# A nanobody against a strand-and-loop face of a DUF1488 protein

The site on this DUF1488 domain-containing protein from Bradyrhizobium posed a problem of mixed chemistry. Acidic and basic side chains lay close together on its strands, beside exposed aromatic rings and polar loops. A binder had to cover the rings while placing its own charges among neighbors of both signs.

Target sequence: MIEFPNHSRSYDQTRRAVRFWGHDSAIEASFFIDEGALKRIQPDARPDESGFLNAFDSNRDAICAAAARIYVRGSRGSYNLVAANF

Starting nanobody: EVQLQASGGGLVQAGGSLRLSCAASRSLFNVFKSGWYRQAPGKQRELVASIFGDGDTYYPDSVKGRFAISRDNAENTVYLQMNSLKPEDTAVYYCNTELEDDRRFWGQGTQVTVSS

Numbering is sequential along each chain, not by an antibody scheme. All structures and binding outcomes here were computed, and none was measured. Each round made replacements in the baseline, the best design up to that point, and was compared with it.

## CDR2 and the charged edge of CDR3

Round 1 made Y58P in the binder's CDR2. The tyrosine had rested against target P5 and H23 and hydrogen-bonded to the backbone of S25. Predicted binding was much weaker. The model could not place the variant reliably, perhaps because proline offers neither the aromatic surface nor the hydroxyl and also constrains the backbone.

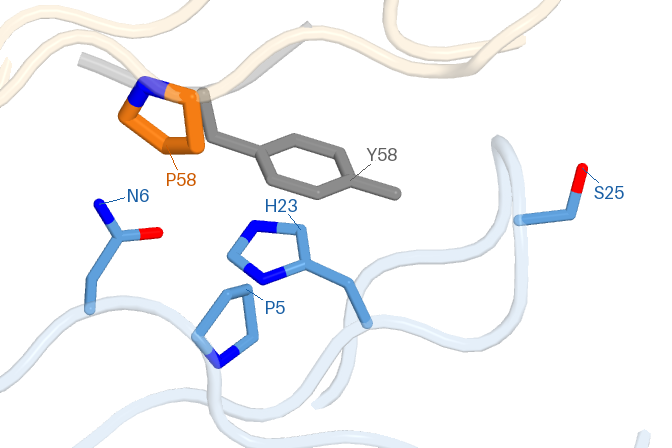
Y58P overlaid on the earlier pose near target P5, H23 and S25, with the old side chain gray, the new one orange and target residues blue. Each close-up shows one of several predicted models, with close polar atoms joined by dashes; some don't hold up in repeat predictions, and the text doesn't count them.

Round 2 combined F52Y/D54N in CDR2. Binder F52 had lain against target N6, S8 and W21, while D54 hydrogen-bonded to S8. This variant was expected to be a weaker binder. Its placement was uncertain, so neither the added hydroxyl nor the lost charge could be singled out.

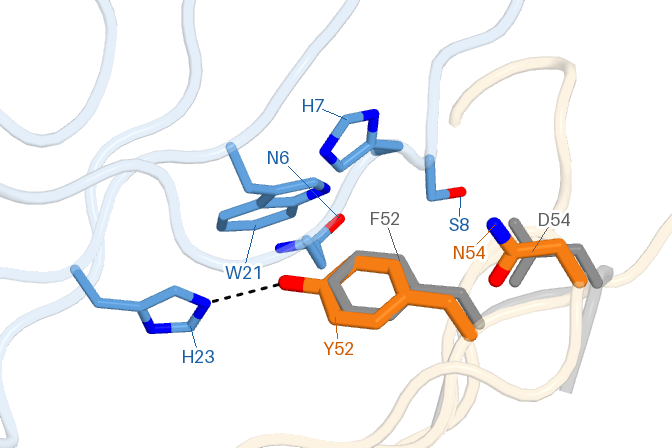
F52Y/D54N near target N6, S8, W21 and H23.

Round 3 paired Y58Q/D102Y, changing the tyrosine over target P5 and H23 and a CDR3 aspartate that formed salt bridges with target R15 and R19, close to the like-charged D12. The modelled interface deteriorated sharply. No dependable arrangement emerged, and either replacement could have been responsible.

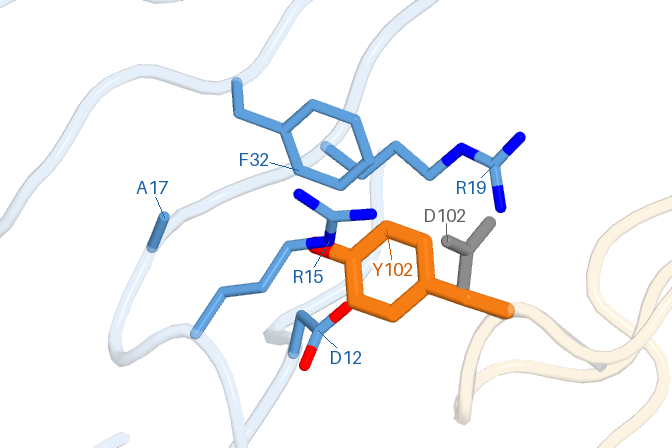
D102Y overlaid on the earlier pose near target D12, R15 and R19.

Round 4 tested Y58L alone, again at the contact with target P5, H23 and S25. Predicted binding was far weaker, with no trustworthy placement. Leucine kept hydrophobic bulk, so the position probably needed more than that: a flat ring, a hydroxyl reaching the target backbone, or both.

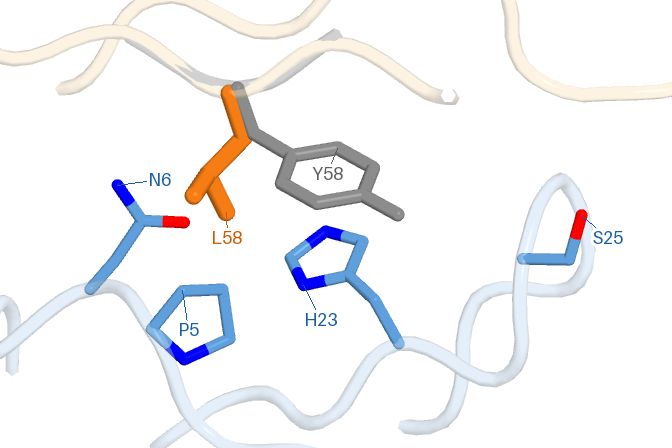
Y58L overlaid on the earlier pose near target P5, H23 and S25.

In round 5, D102N neutralized the binder aspartate beside target D12, R15 and R19. Predicted binding was essentially unchanged, and the baseline was kept. The asparagine hydrogen-bonded to D12 and R19. These bonds, together with relief from repulsion by D12, may have offset the lost salt bridges.

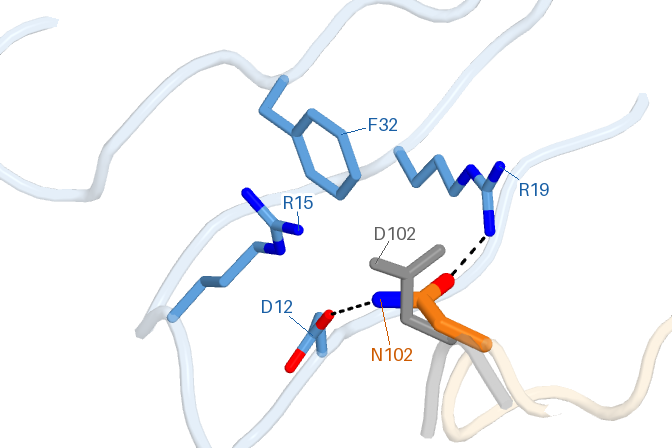
D102N among target D12, R15 and R19.

Round 6 introduced F52L/Y58S, removing the binder rings that covered target N6, S8 and W21 and target P5 and H23, respectively. A much weaker binder was expected. The complex could not be modelled with confidence. Lost aromatic surface was a plausible cause, though the shares of the two positions were unknown.

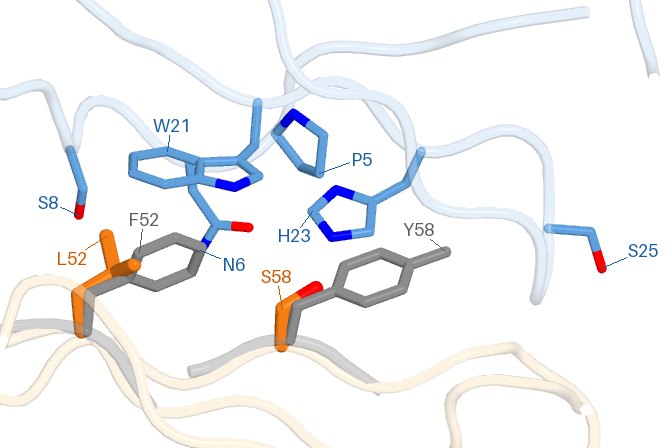
F52L/Y58S overlaid on the earlier pose near target P5, S8, W21 and H23.

Round 7 made Y58T/D102E, shortening the binder side chain at target P5 and H23 and lengthening the acid at R15 and R19. The modelled interface deteriorated greatly, leaving no reliable pose. Since glutamate preserved the charge, earlier rounds pointed toward the missing tyrosine, but D102E was not tested alone.

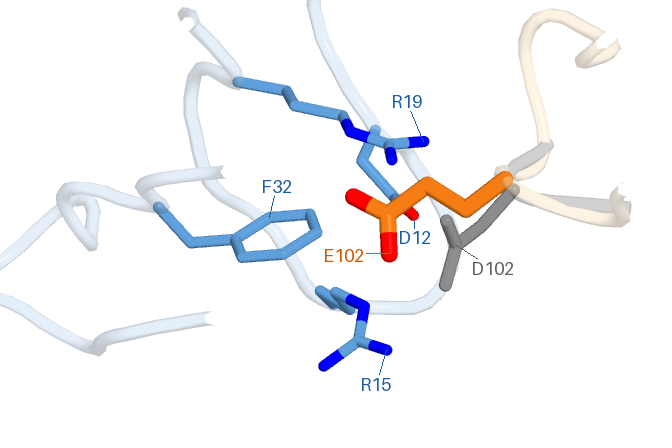
D102E overlaid on the earlier pose near target D12, R15 and R19.

## The rim near the target's T14 loop

Round 8 combined F29S in CDR1 with D101Y in CDR3. Neither original residue had touched the target consistently. Predicted binding was much stronger, and F29S/D101Y became the baseline.

Binder S29 still made no lasting contact, but Y101 lay against target T14 and formed a backbone hydrogen bond to D12. Nearby, binder F32 traded contact with target R9 for D12, and E98 gained a hydrogen bond to W21. Farther off, binder D54 settled against S8, while L47 lost its packing against A26 and E28. Removing an acid near target D12 may have helped, as may the new contacts, but an indirect effect of F29S remained possible.

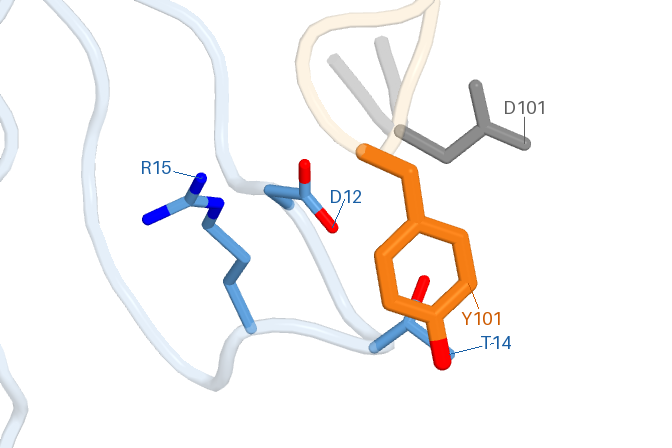
D101Y near target D12, T14 and R15, with the old binder overlaid on the new pose.

## The central strands and their polar border

Round 9 made D54P, replacing the binder aspartate that hydrogen-bonded to and nestled against target S8. The variant was expected to bind far more weakly. Proline only grazed S8, and although binder D56 picked up a hydrogen bond there, T57 lost its backbone bond to target N6. Proline probably both removed a polar partner and distorted the CDR2 turn.

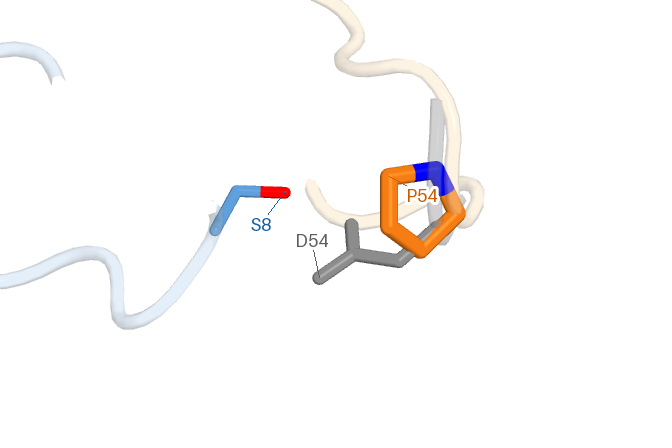
D54P beside target S8.

Round 10 tried S50N/F52Y. Binder S50 had hydrogen-bonded to target E28, and F52 had covered N6, S8 and W21. Predicted binding was weaker. Yet both new residues kept those contacts, and Y52 added a hydrogen bond to target H23. The contacts did not explain the decline, which showed that an extra hydrogen bond need not be a net gain.

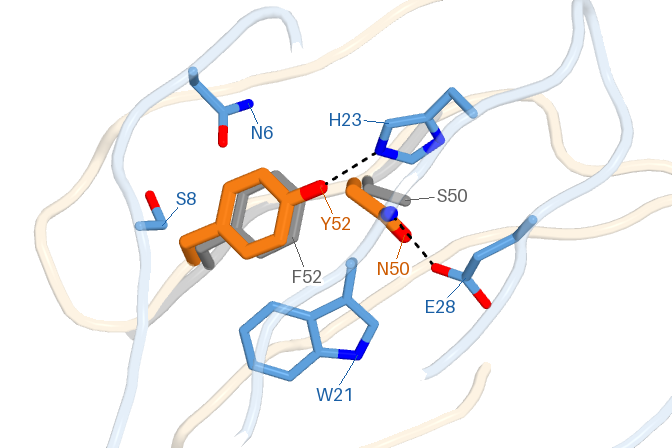
S50N/F52Y near target N6, S8, W21, H23 and E28.

Round 11 introduced D102Q/R104W in CDR3. The aspartate had bridged to target R15 and R19, while the arginine hydrogen-bonded to target S30 and sat near the like-charged R19. The modelled interface deteriorated markedly. The nanobody adopted another pose, with Q102 against target D57 and W104 against S58. Because D102N had been tolerated earlier, the bulky tryptophan was a suspect, though an unconfirmed one.

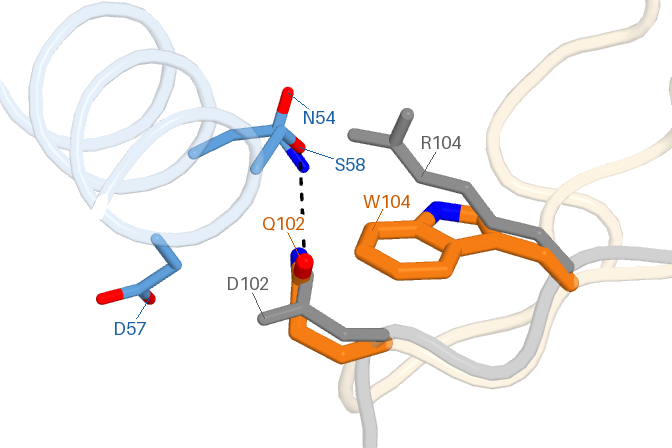
D102Q/R104W near target N54, D57 and S58, with the old binder overlaid on the new pose.

In round 12, D54N/E98Q turned two binder acids into amides. D54 had engaged target S8; E98, in CDR3, had a salt bridge with R19 and a hydrogen bond to W21, with the like-charged E28 nearby. Predicted binding was much weaker. Q98 hydrogen-bonded to R19 without the charge pairing, N54 only brushed target H7 and S8, and binder D56 and T57 lost their hydrogen bonds to N6. Weakening at either end, or both, could have accounted for the result.

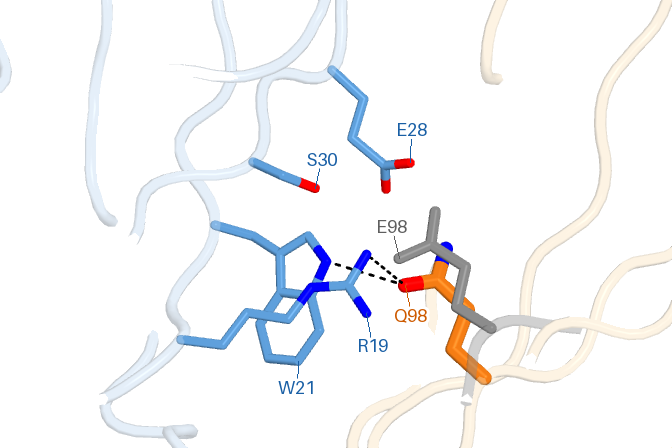
E98Q near target R19, W21 and E28.

Round 13 made F32E in the binder's CDR1, where phenylalanine had lain across target S10, D12, R19 and W21. The modelled interface improved, and F32E joined the baseline. Glutamate stayed against S10 and W21 while adding a hydrogen bond to S10 and a salt bridge with R19. Binder E98 lost its bond to W21, and L47 regained packing against A26. Glutamate probably suited this mixed patch because its methylene groups could cover surface while its carboxylate met the polar partners.

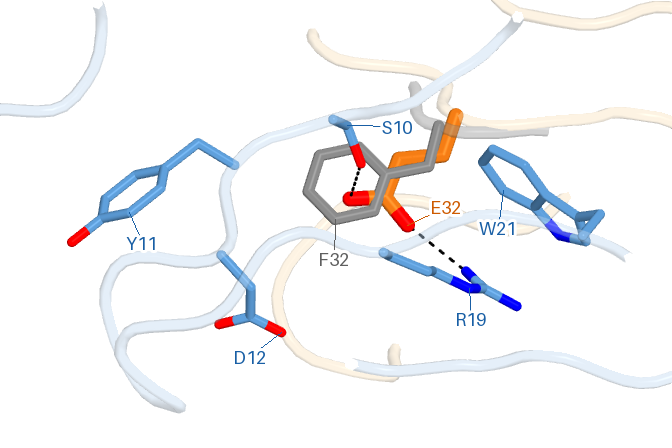
F32E near target S10, D12, R19 and W21.

Round 14 reversed that charge with E32K, replacing the binder glutamate that engaged target S10, R19 and W21. A far weaker binder was expected. The nanobody shifted to a different pose, in which lysine only skimmed target N54. Repulsion from R19 was the likely cause, consistent with an acid faring best here, a neutral ring less well and a base worst.

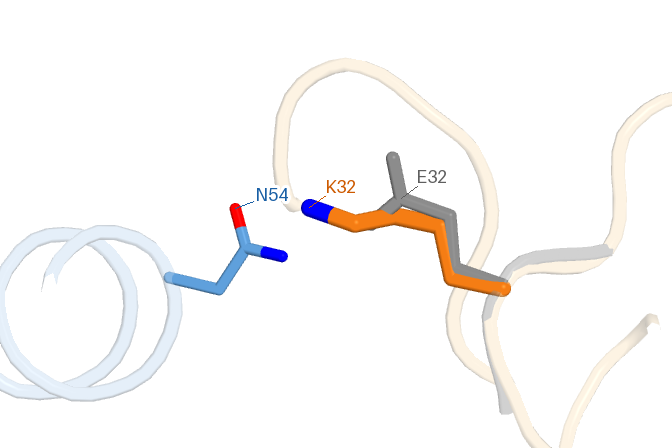
E32K near target N54, with the old binder overlaid on the new pose.

## The loop contacts on either flank

Round 15 combined T57P/Y58I. Binder T57 had made a backbone hydrogen bond to target N6, next to the contacts of Y58 with P5, H23 and S25. Predicted binding was much weaker. Isoleucine touched P5, N6 and H23 but made no bond to S25. Proline, which has no backbone NH, made no consistent contact, and binder D56 also lost its bond to N6. The loss of these polar links probably mattered, although the replacements could not be separated.

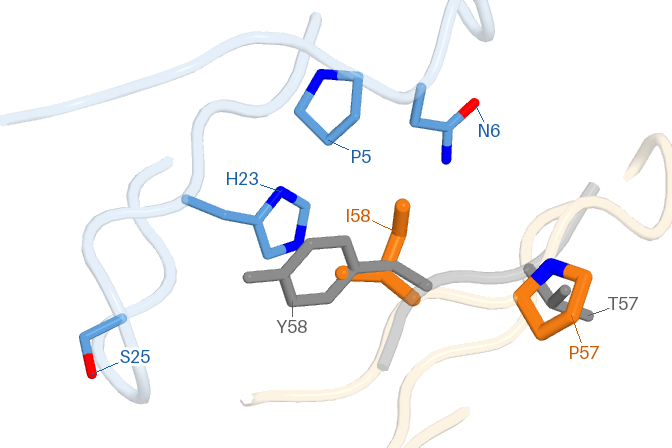
T57P/Y58I near target P5, N6, H23 and S25.

Round 16 tested Y101H. In the current baseline, the binder tyrosine hydrogen-bonded to target Q13 and rested on T14. Predicted binding stayed about level, so Y101 was retained. Histidine made only glancing contact with target D12, Q13 and T14. The round 8 gain therefore may have owed less to tyrosine's particular contacts than to removing the aspartate or to F29S.

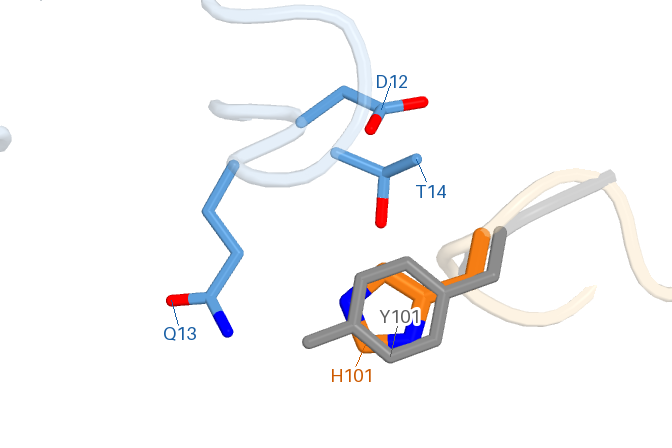
Y101H near target D12, Q13 and T14.

Round 17 made T57H, at the binder residue whose backbone bonded to target N6. The modelled interface held steady, and the baseline kept its threonine. Histidine preserved the same bond, suggesting that this position contributed mainly through its backbone.

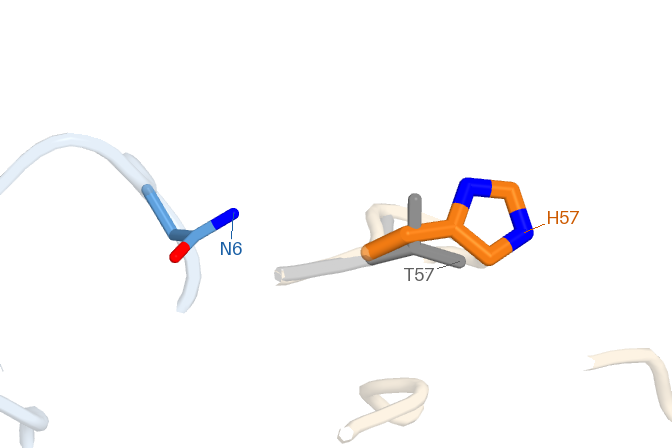
T57H beside target N6.

Round 18 paired F52Q/Y58G, taking away the binder rings over target N6, S8 and W21 and over P5 and H23. The variant was expected to be a much weaker binder. The model found no convincing placement, probably reflecting lost aromatic cover, although the effect of F52Q alone remained unknown.

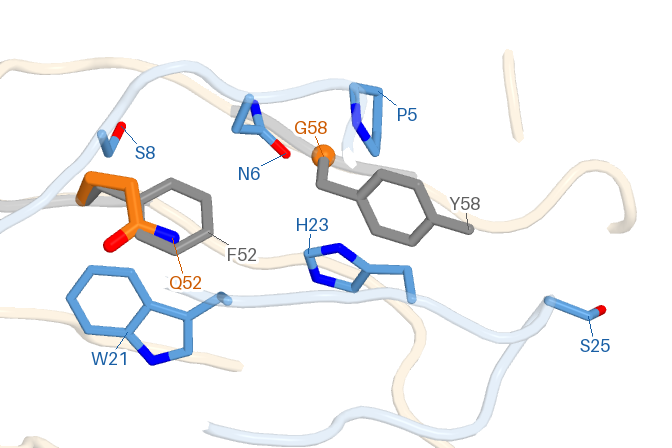
F52Q/Y58G overlaid on the earlier pose near target P5, S8, W21 and H23.

## The whole interface

The best design was the round 13 baseline, F29S/F32E/D101Y. Its predicted binding was much stronger than that of the starting nanobody, and its interface was modelled with confidence.

Final nanobody: EVQLQASGGGLVQAGGSLRLSCAASRSLSNVEKSGWYRQAPGKQRELVASIFGDGDTYYPDSVKGRFAISRDNAENTVYLQMNSLKPEDTAVYYCNTELEYDRRFWGQGTQVTVSS

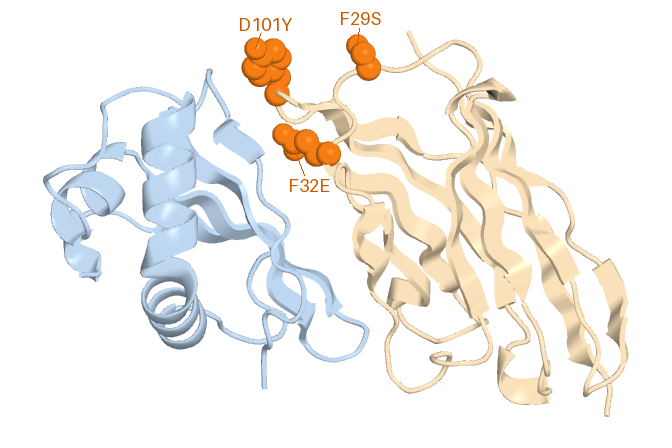
The final complex, with the target pale blue, the binder pale orange and side chains that differ from the start shown as orange spheres.

The predictions favored tyrosine at binder position 58, covering target P5 and H23 and reaching the S25 backbone; every variant lacking it fared far worse. They favored glutamate at 32, facing target S10 and R19. They also supported keeping F52 against target W21, D54 at S8 and E98 at R19, although F52 and E98 were only changed alongside other residues. Binder K33, Y37 and S50 supplied a positive charge and hydrogen-bond donors to target E28, and the L47 backbone bonded to A26, but none was tested in isolation.

The margins allowed more choice in the predictions: threonine or histidine at binder position 57, tyrosine or histidine at 101 with S29 retained, and aspartate or asparagine at 102 in the starting design. The changes to avoid were loss of the tyrosine at 58, a positive charge at 32, and proline in CDR2 where it could disturb the hydrogen bonds to target N6 and S8.